# Minibinder variants against a Gemmatimonadota LprI-like protein

The target is the lysozyme inhibitor LprI-like N-terminal domain-containing protein from a Gemmatimonadota bacterium.

Target sequence: MVRHVLVTLLLLPSGVTAQEAPSRACADAKTTVDMERCASRVLAEAKSNLSKYLHEARRVTTNRALLDSAQAAWERYRDLTCRAAGRQHVDILNCLSALTRRRVRELYDHYLTGTKTGVPPPNE

Starting binder sequence: SKEQELRELRDLLEFLLDDLRANPPPTPEDLADPDFDAEAAREYRESIKRRIREVRQRIREVER

Backbone model:
Amino acid sequence: MVRHVLVTLLLLPSGVTAQEAPSRACADAKTTVDMERCASRVLAEAKSNLSKYLHEARRVTTNRALLDSAQAAWERYRDLTCRAAGRQHVDILNCLSALTRRRVRELYDHYLTGTKTGVPPPNE
Amino acid sequence: SKEQELRELRDLLEFLLDDLRANPPPTPEDLADPDFDAEAAREYRESIKRRIREVRQRIREVER
């Protein structure tokens, strides 16, 4: 592993501030169950959006098998990363949502920019 | 609406069931490992079960 990979990862933090914008979606939740229910709804919305952008990426990629394999590996990475730190359930759900939104942006940046697909940049 | 709230609660229940499955009881290998905190692992698993019971109760209340 060369140190230049770490420099590339440092460029990714510029998108971290986007995860604070959706935090208002659950402001009215008062109980733990209501906070978790709301966080689960936000995650479901992020997953639906990912499915849409993945569909578009699969239409333009030259190798669907590699994209599908990378997506499966990424999903496992997401699930493990969010659970590995011993977080409360609402924090696990928020972590899953943030990584899912980040993956949508990665798919857009890698497959969908500069094309005539008509796919808009993802909202955060 | 009641229907939307039930869908959200059922999605949360599935998340909690997945988390329970991801955190099975400690294995004999885990228990033999002096660096493994079996008590913390059992406590976390019990907390998941408690959350599942709470969510199921909330579903029953919404269904009336």

All structures and binding outcomes described here are computed, and none comes from an assay.

## 1. Leu12 to Met and Arg58 to Val

This mutant is predicted to bind far less avidly than the incumbent, here the starting design, and yields no reliable complex. Leu12, in binder helix 1, ordinarily rests against target Glu36 and Arg37, while Arg58, in helix 3, forms a salt bridge with target Asp34. Altered packing or the lost charge could be responsible.

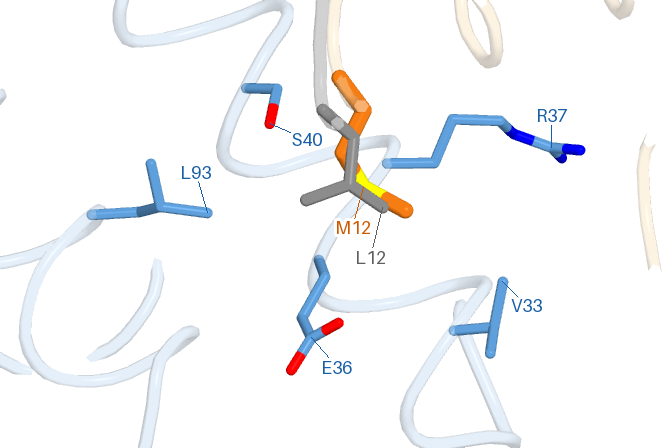
Leu12 to Met near target Glu36 and Arg37, with the old side chain gray, the new one orange and target residues blue. In every panel, a dashed line is a polar contact in that particular model; the description keeps to bonds found in a majority of the models.

## 2. Phe15 to Tyr and Val55 to Thr

Predicted binding is severely impaired, and the binder cannot be placed with confidence. Phe15, in helix 1, lies against target His89, Ile92 and Leu93, and Val55, in helix 3, grazes target Val33. Both replacements bring a hydroxyl to largely nonpolar surroundings, which may be costly at either site.

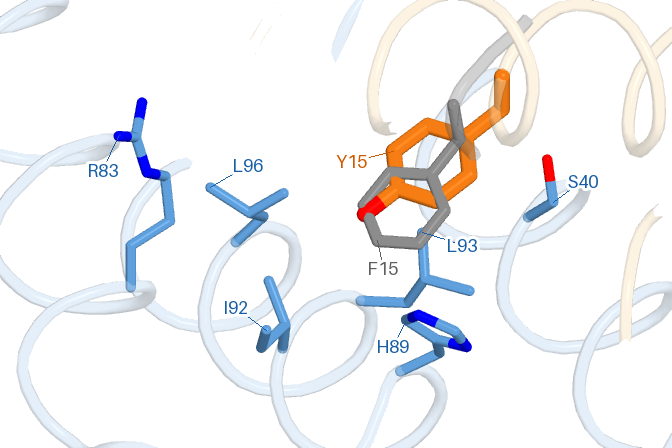
Phe15 to Tyr beside target His89, Ile92 and Leu93.

## 3. Leu9 to Trp

Here Leu9 to Trp, in helix 1, is examined. Modelled binding is greatly enhanced, and the mutant becomes the incumbent. Leucine contacts target Arg37, whereas tryptophan also reaches Val33. The broad indole plausibly covers both the arginine side chain and the hydrophobic valine. Binder Arg51 and Glu54 also settle against Val33, and Arg58 escapes the like charge of Arg37, although Glu5 loses its packing there.

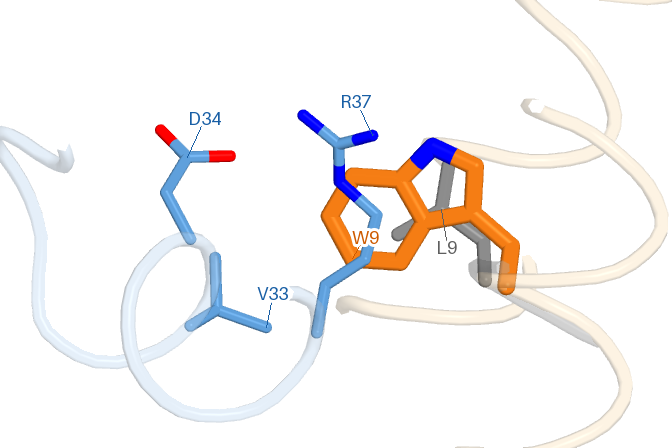
Leu9 to Trp with target Val33, Asp34 and Arg37.

## 4. Trp9 to Glu

When glutamate replaces Trp9, predicted affinity falls steeply and no dependable binding mode emerges. Glutamate could in principle pair with target Arg37, but it cannot cover Val33 as the indole does and may be repelled by target Asp34. Nonpolar surface appears more valuable here than charge.

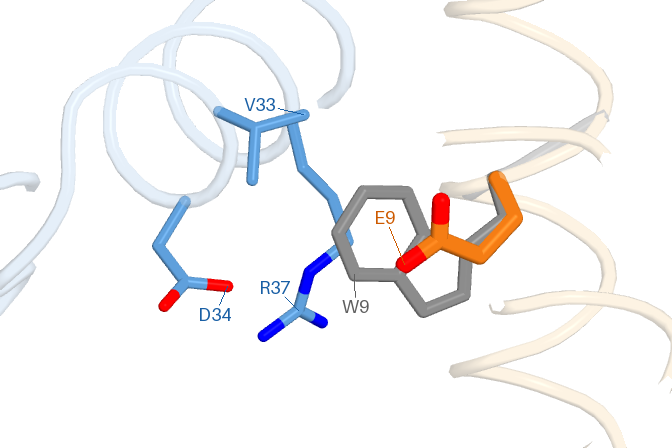
Trp9 to Glu, overlaid on the earlier pose, near target Val33, Asp34 and Arg37.

## 5. Phe15 to Gln

The Gln15 mutant is expected to bind less avidly than the incumbent. There, Phe15 spans target Arg83, His89, Ile92, Leu93 and Leu96, of which glutamine retains only Leu93. Binder Asp19, Tyr44 and Ile48 gain packing around target Gln88 and His89, but Tyr44 loses its hydrogen bond to His89. A flexible amide probably fills this hydrophobic patch poorly.

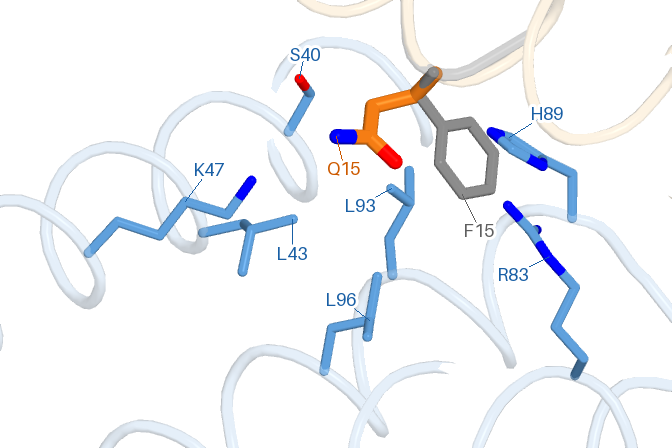
Phe15 to Gln among target Arg83, His89, Leu93 and Leu96.

## 6. Asp11 to Glu

Computed binding is impaired by this helix 1 replacement. Both acids merely brush target Ser40 and Ala44, so the contacts do not explain the decline.

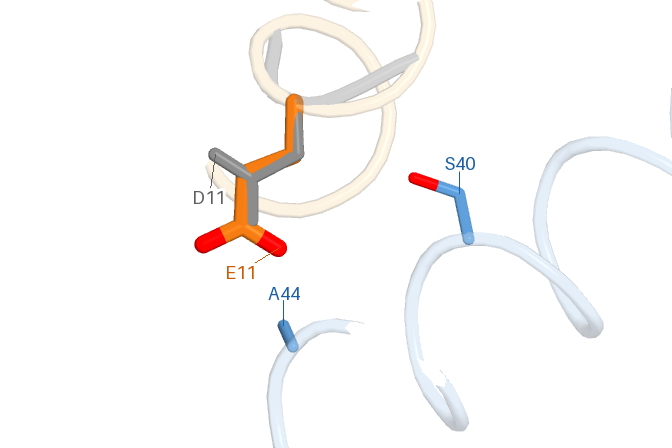
Asp11 to Glu opposite target Ser40 and Ala44.

## 7. Ala22 to Met and Glu54 to Tyr

Tested together, these replacements greatly diminish predicted binding. Met22, in helix 1, reaches target Leu80 and Arg83, where alanine only skims Arg83, and Tyr54, in helix 3, keeps the contact with target Val33. However, the binder loses its Leu12 contact with target Ser40, its Leu16 contact with His89 and its Arg58 salt bridge to Asp34. Added bulk at either end may unseat the interface.

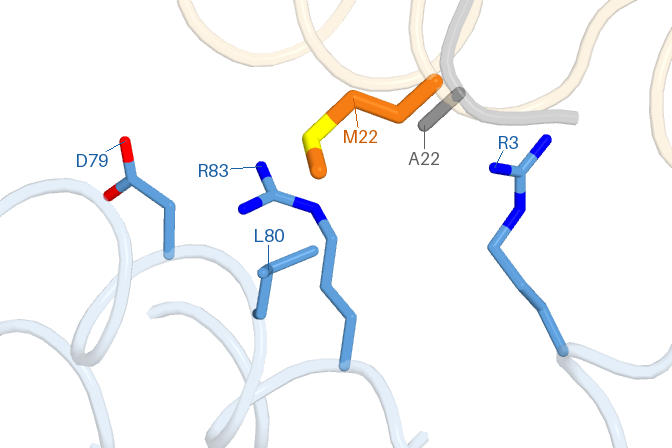
Ala22 to Met near target Asp79, Leu80 and Arg83.

## 8. Phe15 to Trp and Ile48 to Gln

With these replacements, modelled affinity drops sharply. Despite its size, Trp15 keeps target His89, Ile92 and Leu93 but misses Arg83 and Leu96. In helix 3, Gln48 packs against and hydrogen-bonds to His89, which isoleucine scarcely reaches. Binder Arg51 also bonds to His89, but loses its packing on target Glu36, and Leu16 leaves His89. The new polar contacts apparently fail to offset the disturbed fit.

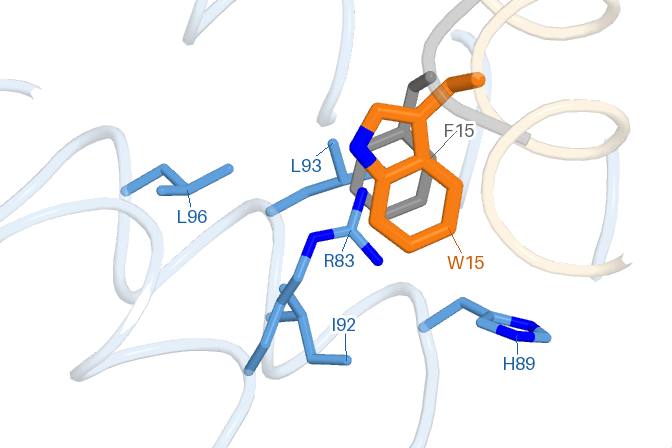
Phe15 to Trp with target Arg83, His89, Ile92, Leu93 and Leu96.

## 9. Ile48 to Asn

The Asn48 mutant is predicted to bind about as well as the incumbent, which is retained. Asparagine makes fuller contact with target His89 than isoleucine does, without a hydrogen bond. The position seems to tolerate a small polar residue.

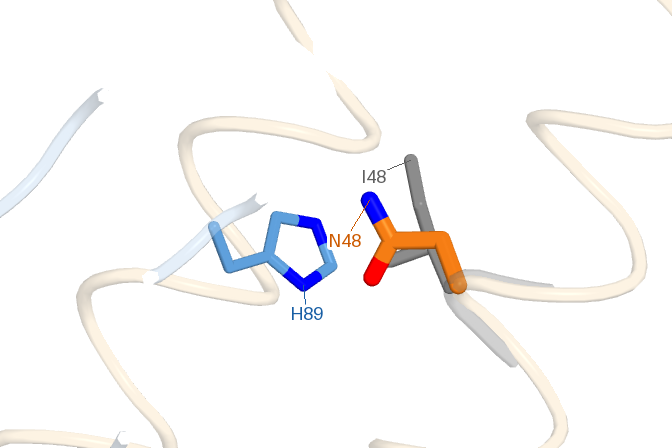
Ile48 to Asn beside target His89.

## 10. Glu8 to Gly

Binding is predicted to weaken under this replacement. Glu8, in helix 1, lies against target Arg37 and Arg41 and forms salt bridges with both, whereas glycine only grazes Arg37 and Ser40. Binder Asp11 takes over from Leu12 against Ser40, and Arg51 loses packing on target Glu36. The missing charge is a likely cause, and glycine may also loosen the helix.

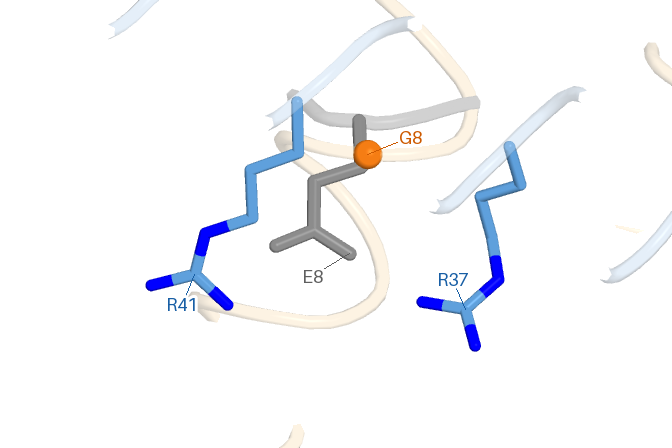
Glu8 to Gly facing target Arg37 and Arg41.

## 11. Leu12 to His and Ile48 to Tyr

This pairing strongly diminishes computed binding. His12 keeps leucine's contacts with target Glu36, Arg37 and Ser40 and adds hydrogen bonds to Glu36 and Ser40, while Tyr48 presses against target His89. Binder Asp19 and Tyr44 lose their hydrogen bonds to His89, and Phe15 loses its contact with it. Crowding there, or burial of polar His12, may outweigh the gains.

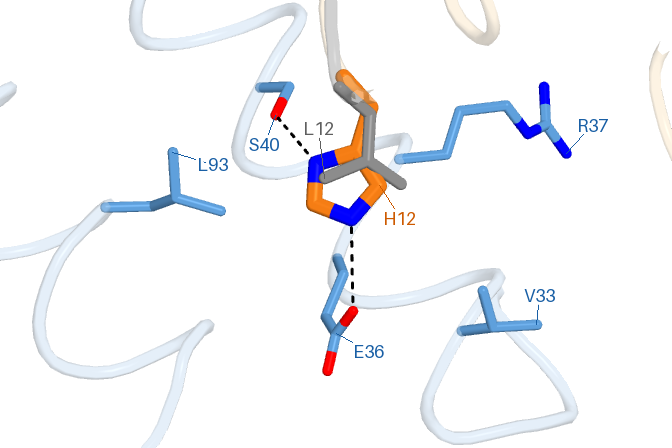
Leu12 to His near target Glu36, Arg37 and Ser40.

## 12. Leu12 to Val

When valine replaces Leu12, predicted affinity falls markedly. The shorter side chain keeps target Glu36 and Arg37 but not Ser40, and extra packing by binder Glu5, Arg51 and Val55 does not compensate. Leucine's reach and helix preference may both matter. Its particular shape is probably favored, consistent with the Met12 and His12 double mutants.

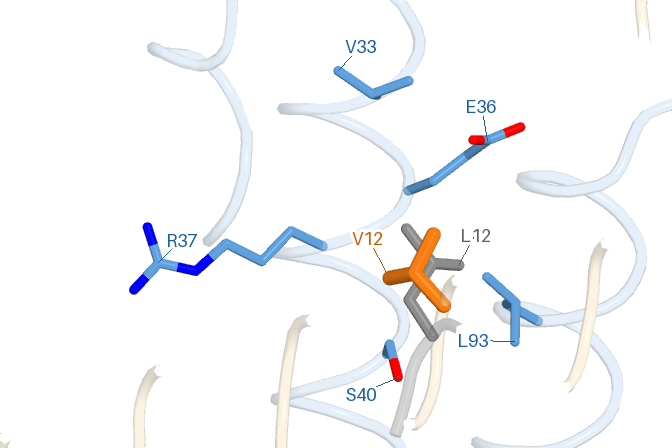
Leu12 to Val with target Glu36, Arg37 and Ser40.

## 13. Phe15 to Tyr and Glu54 to Phe

This mutant is expected to bind far less avidly than the incumbent, and its placement is uncertain. Tyr15 adds a hydroxyl where phenylalanine meets target Ile92, Leu93 and Leu96, and Phe54 substitutes a ring for the glutamate against target Val33. Both Tyr15 mutants fare badly, which casts suspicion on the hydroxyl without isolating it.

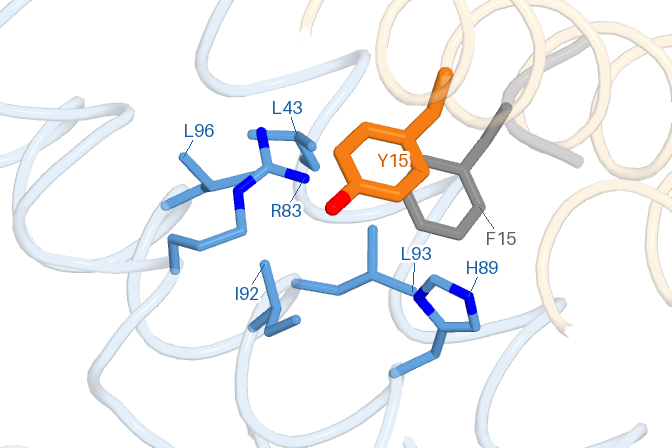
Phe15 to Tyr among target His89, Ile92, Leu93 and Leu96.

## 14. Leu16 to Thr and Arg51 to Tyr

Modelled binding is heavily impaired. Thr16, in helix 1, maintains contact with target His89. Tyr51, in helix 3, touches target Thr32, Glu36 and His89 but gives up arginine's contact with Val33 and salt bridge to Glu36. Binder Tyr44 also loses its hydrogen bond to His89. The lost ion pair is a plausible cause, though threonine could also weaken its helix.

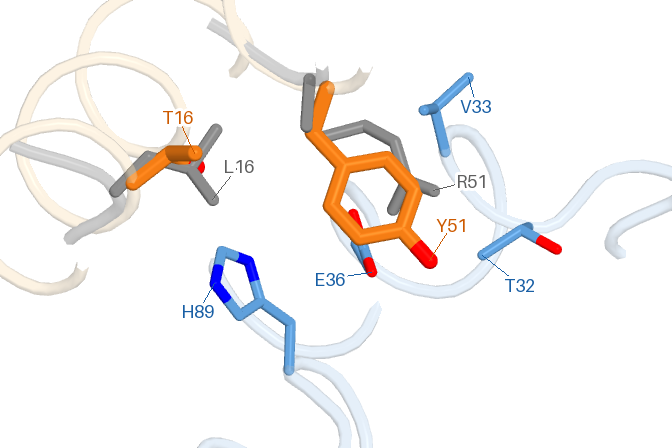
Arg51 to Tyr and Leu16 to Thr near target Thr32, Val33, Glu36 and His89.

## 15. Glu5 to Met and Arg51 to Trp

These replacements greatly diminish predicted binding and leave no credible complex. Glu5, in helix 1, has only marginal contact with target Arg37, whereas Arg51 pairs with target Glu36. Like tyrosine, tryptophan cannot form that salt bridge, so position 51 is the likelier culprit, although neither replacement is tested alone.

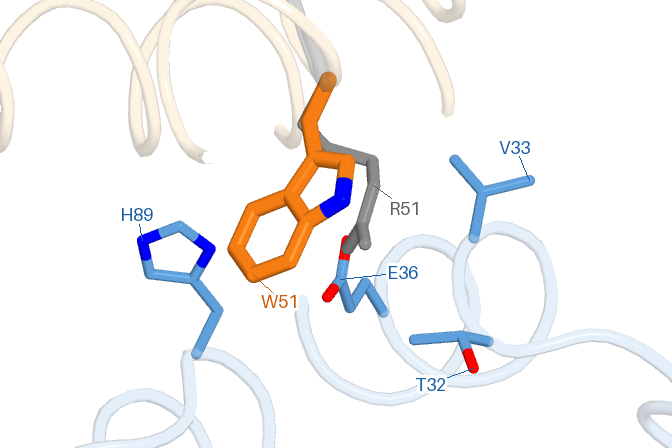
Arg51 to Trp, overlaid on the earlier pose, near target Thr32, Val33, Glu36 and His89.

## 16. Glu54 to Asp and Val55 to Ala

With both side chains shortened, computed affinity falls steeply and the binding mode is unresolved. In the incumbent, Glu54 rests on target Val33 and Val55 touches it lightly. Trimming them may uncover that valine or loosen the binder's own packing.

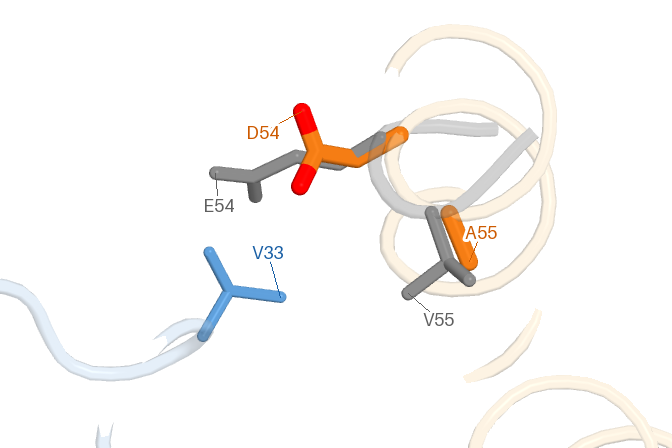
Glu54 to Asp and Val55 to Ala, overlaid on the earlier pose, beside target Val33.

## 17. Asp19 to Gln and Ile48 to Thr

This mutant is predicted to bind more avidly than the incumbent and replaces it. In helix 1, Gln19 surrenders aspartate's salt bridge to target Arg83 and hydrogen bond to His89, and only brushes Ile92. Thr48 now hydrogen-bonds to His89, while binder Tyr44 trades its own bond for packing against target Arg87 and His89. This rearrangement may suit the histidine better, but neither replacement can be credited separately. The Gln48 mutant shows that such a bond does not guarantee a gain.

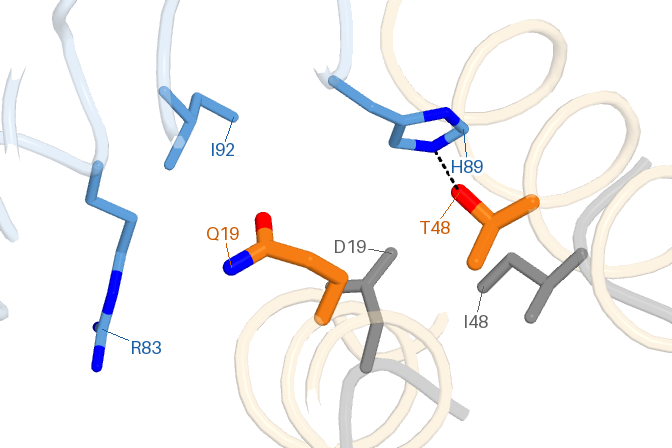
Asp19 to Gln and Ile48 to Thr with target Arg83, His89 and Ile92.

## Final design

The best design carries Leu9 to Trp, Asp19 to Gln and Ile48 to Thr. It has a confidently modelled interface and is predicted to bind far better than the starting design.

Final binder sequence: SKEQELREWRDLLEFLLDQLRANPPPTPEDLADPDFDAEAAREYRESTKRRIREVRQRIREVER

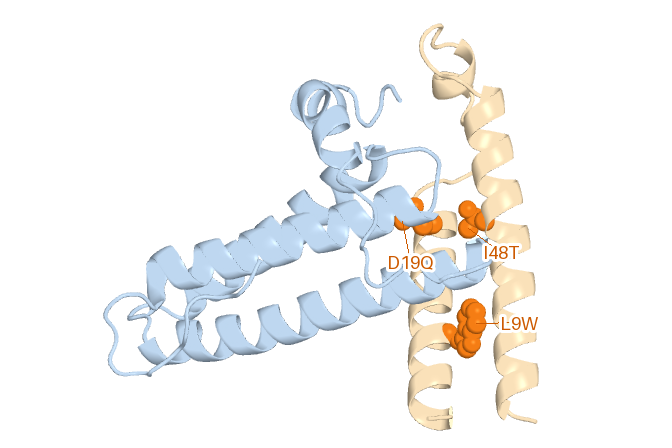
The final complex, with the target pale blue, the binder pale orange and side chains that differ from the start as orange spheres.

## What the target wants from a binder

The predictions favor closely fitted nonpolar side chains along binder helix 1: tryptophan at position 9 over target Val33 and Arg37, leucine at 12 against Glu36, Arg37 and Ser40, and phenylalanine at 15 on His89, Ile92, Leu93 and Leu96. They also favor glutamate at 8, facing target Arg37 and Arg41.

Evidence from double mutants is less direct. It supports keeping binder Arg51 opposite target Glu36, Arg58 opposite Asp34, and Glu54 and Val55 near Val33. Around target His89, the preferred arrangement combines binder Leu16 and Tyr44 with a small polar Thr48, accompanied by Gln19.

The predictions disfavor an acid at binder position 9, shortening Leu12, removing the Glu8 side chain, lengthening Asp11, and every tested substitute for Phe15. Mutants with aromatics at 48, 51 or 54 also fare poorly, always alongside another replacement. Extra bulk or hydrogen bonds appear to offer little when they displace existing packing and salt bridges.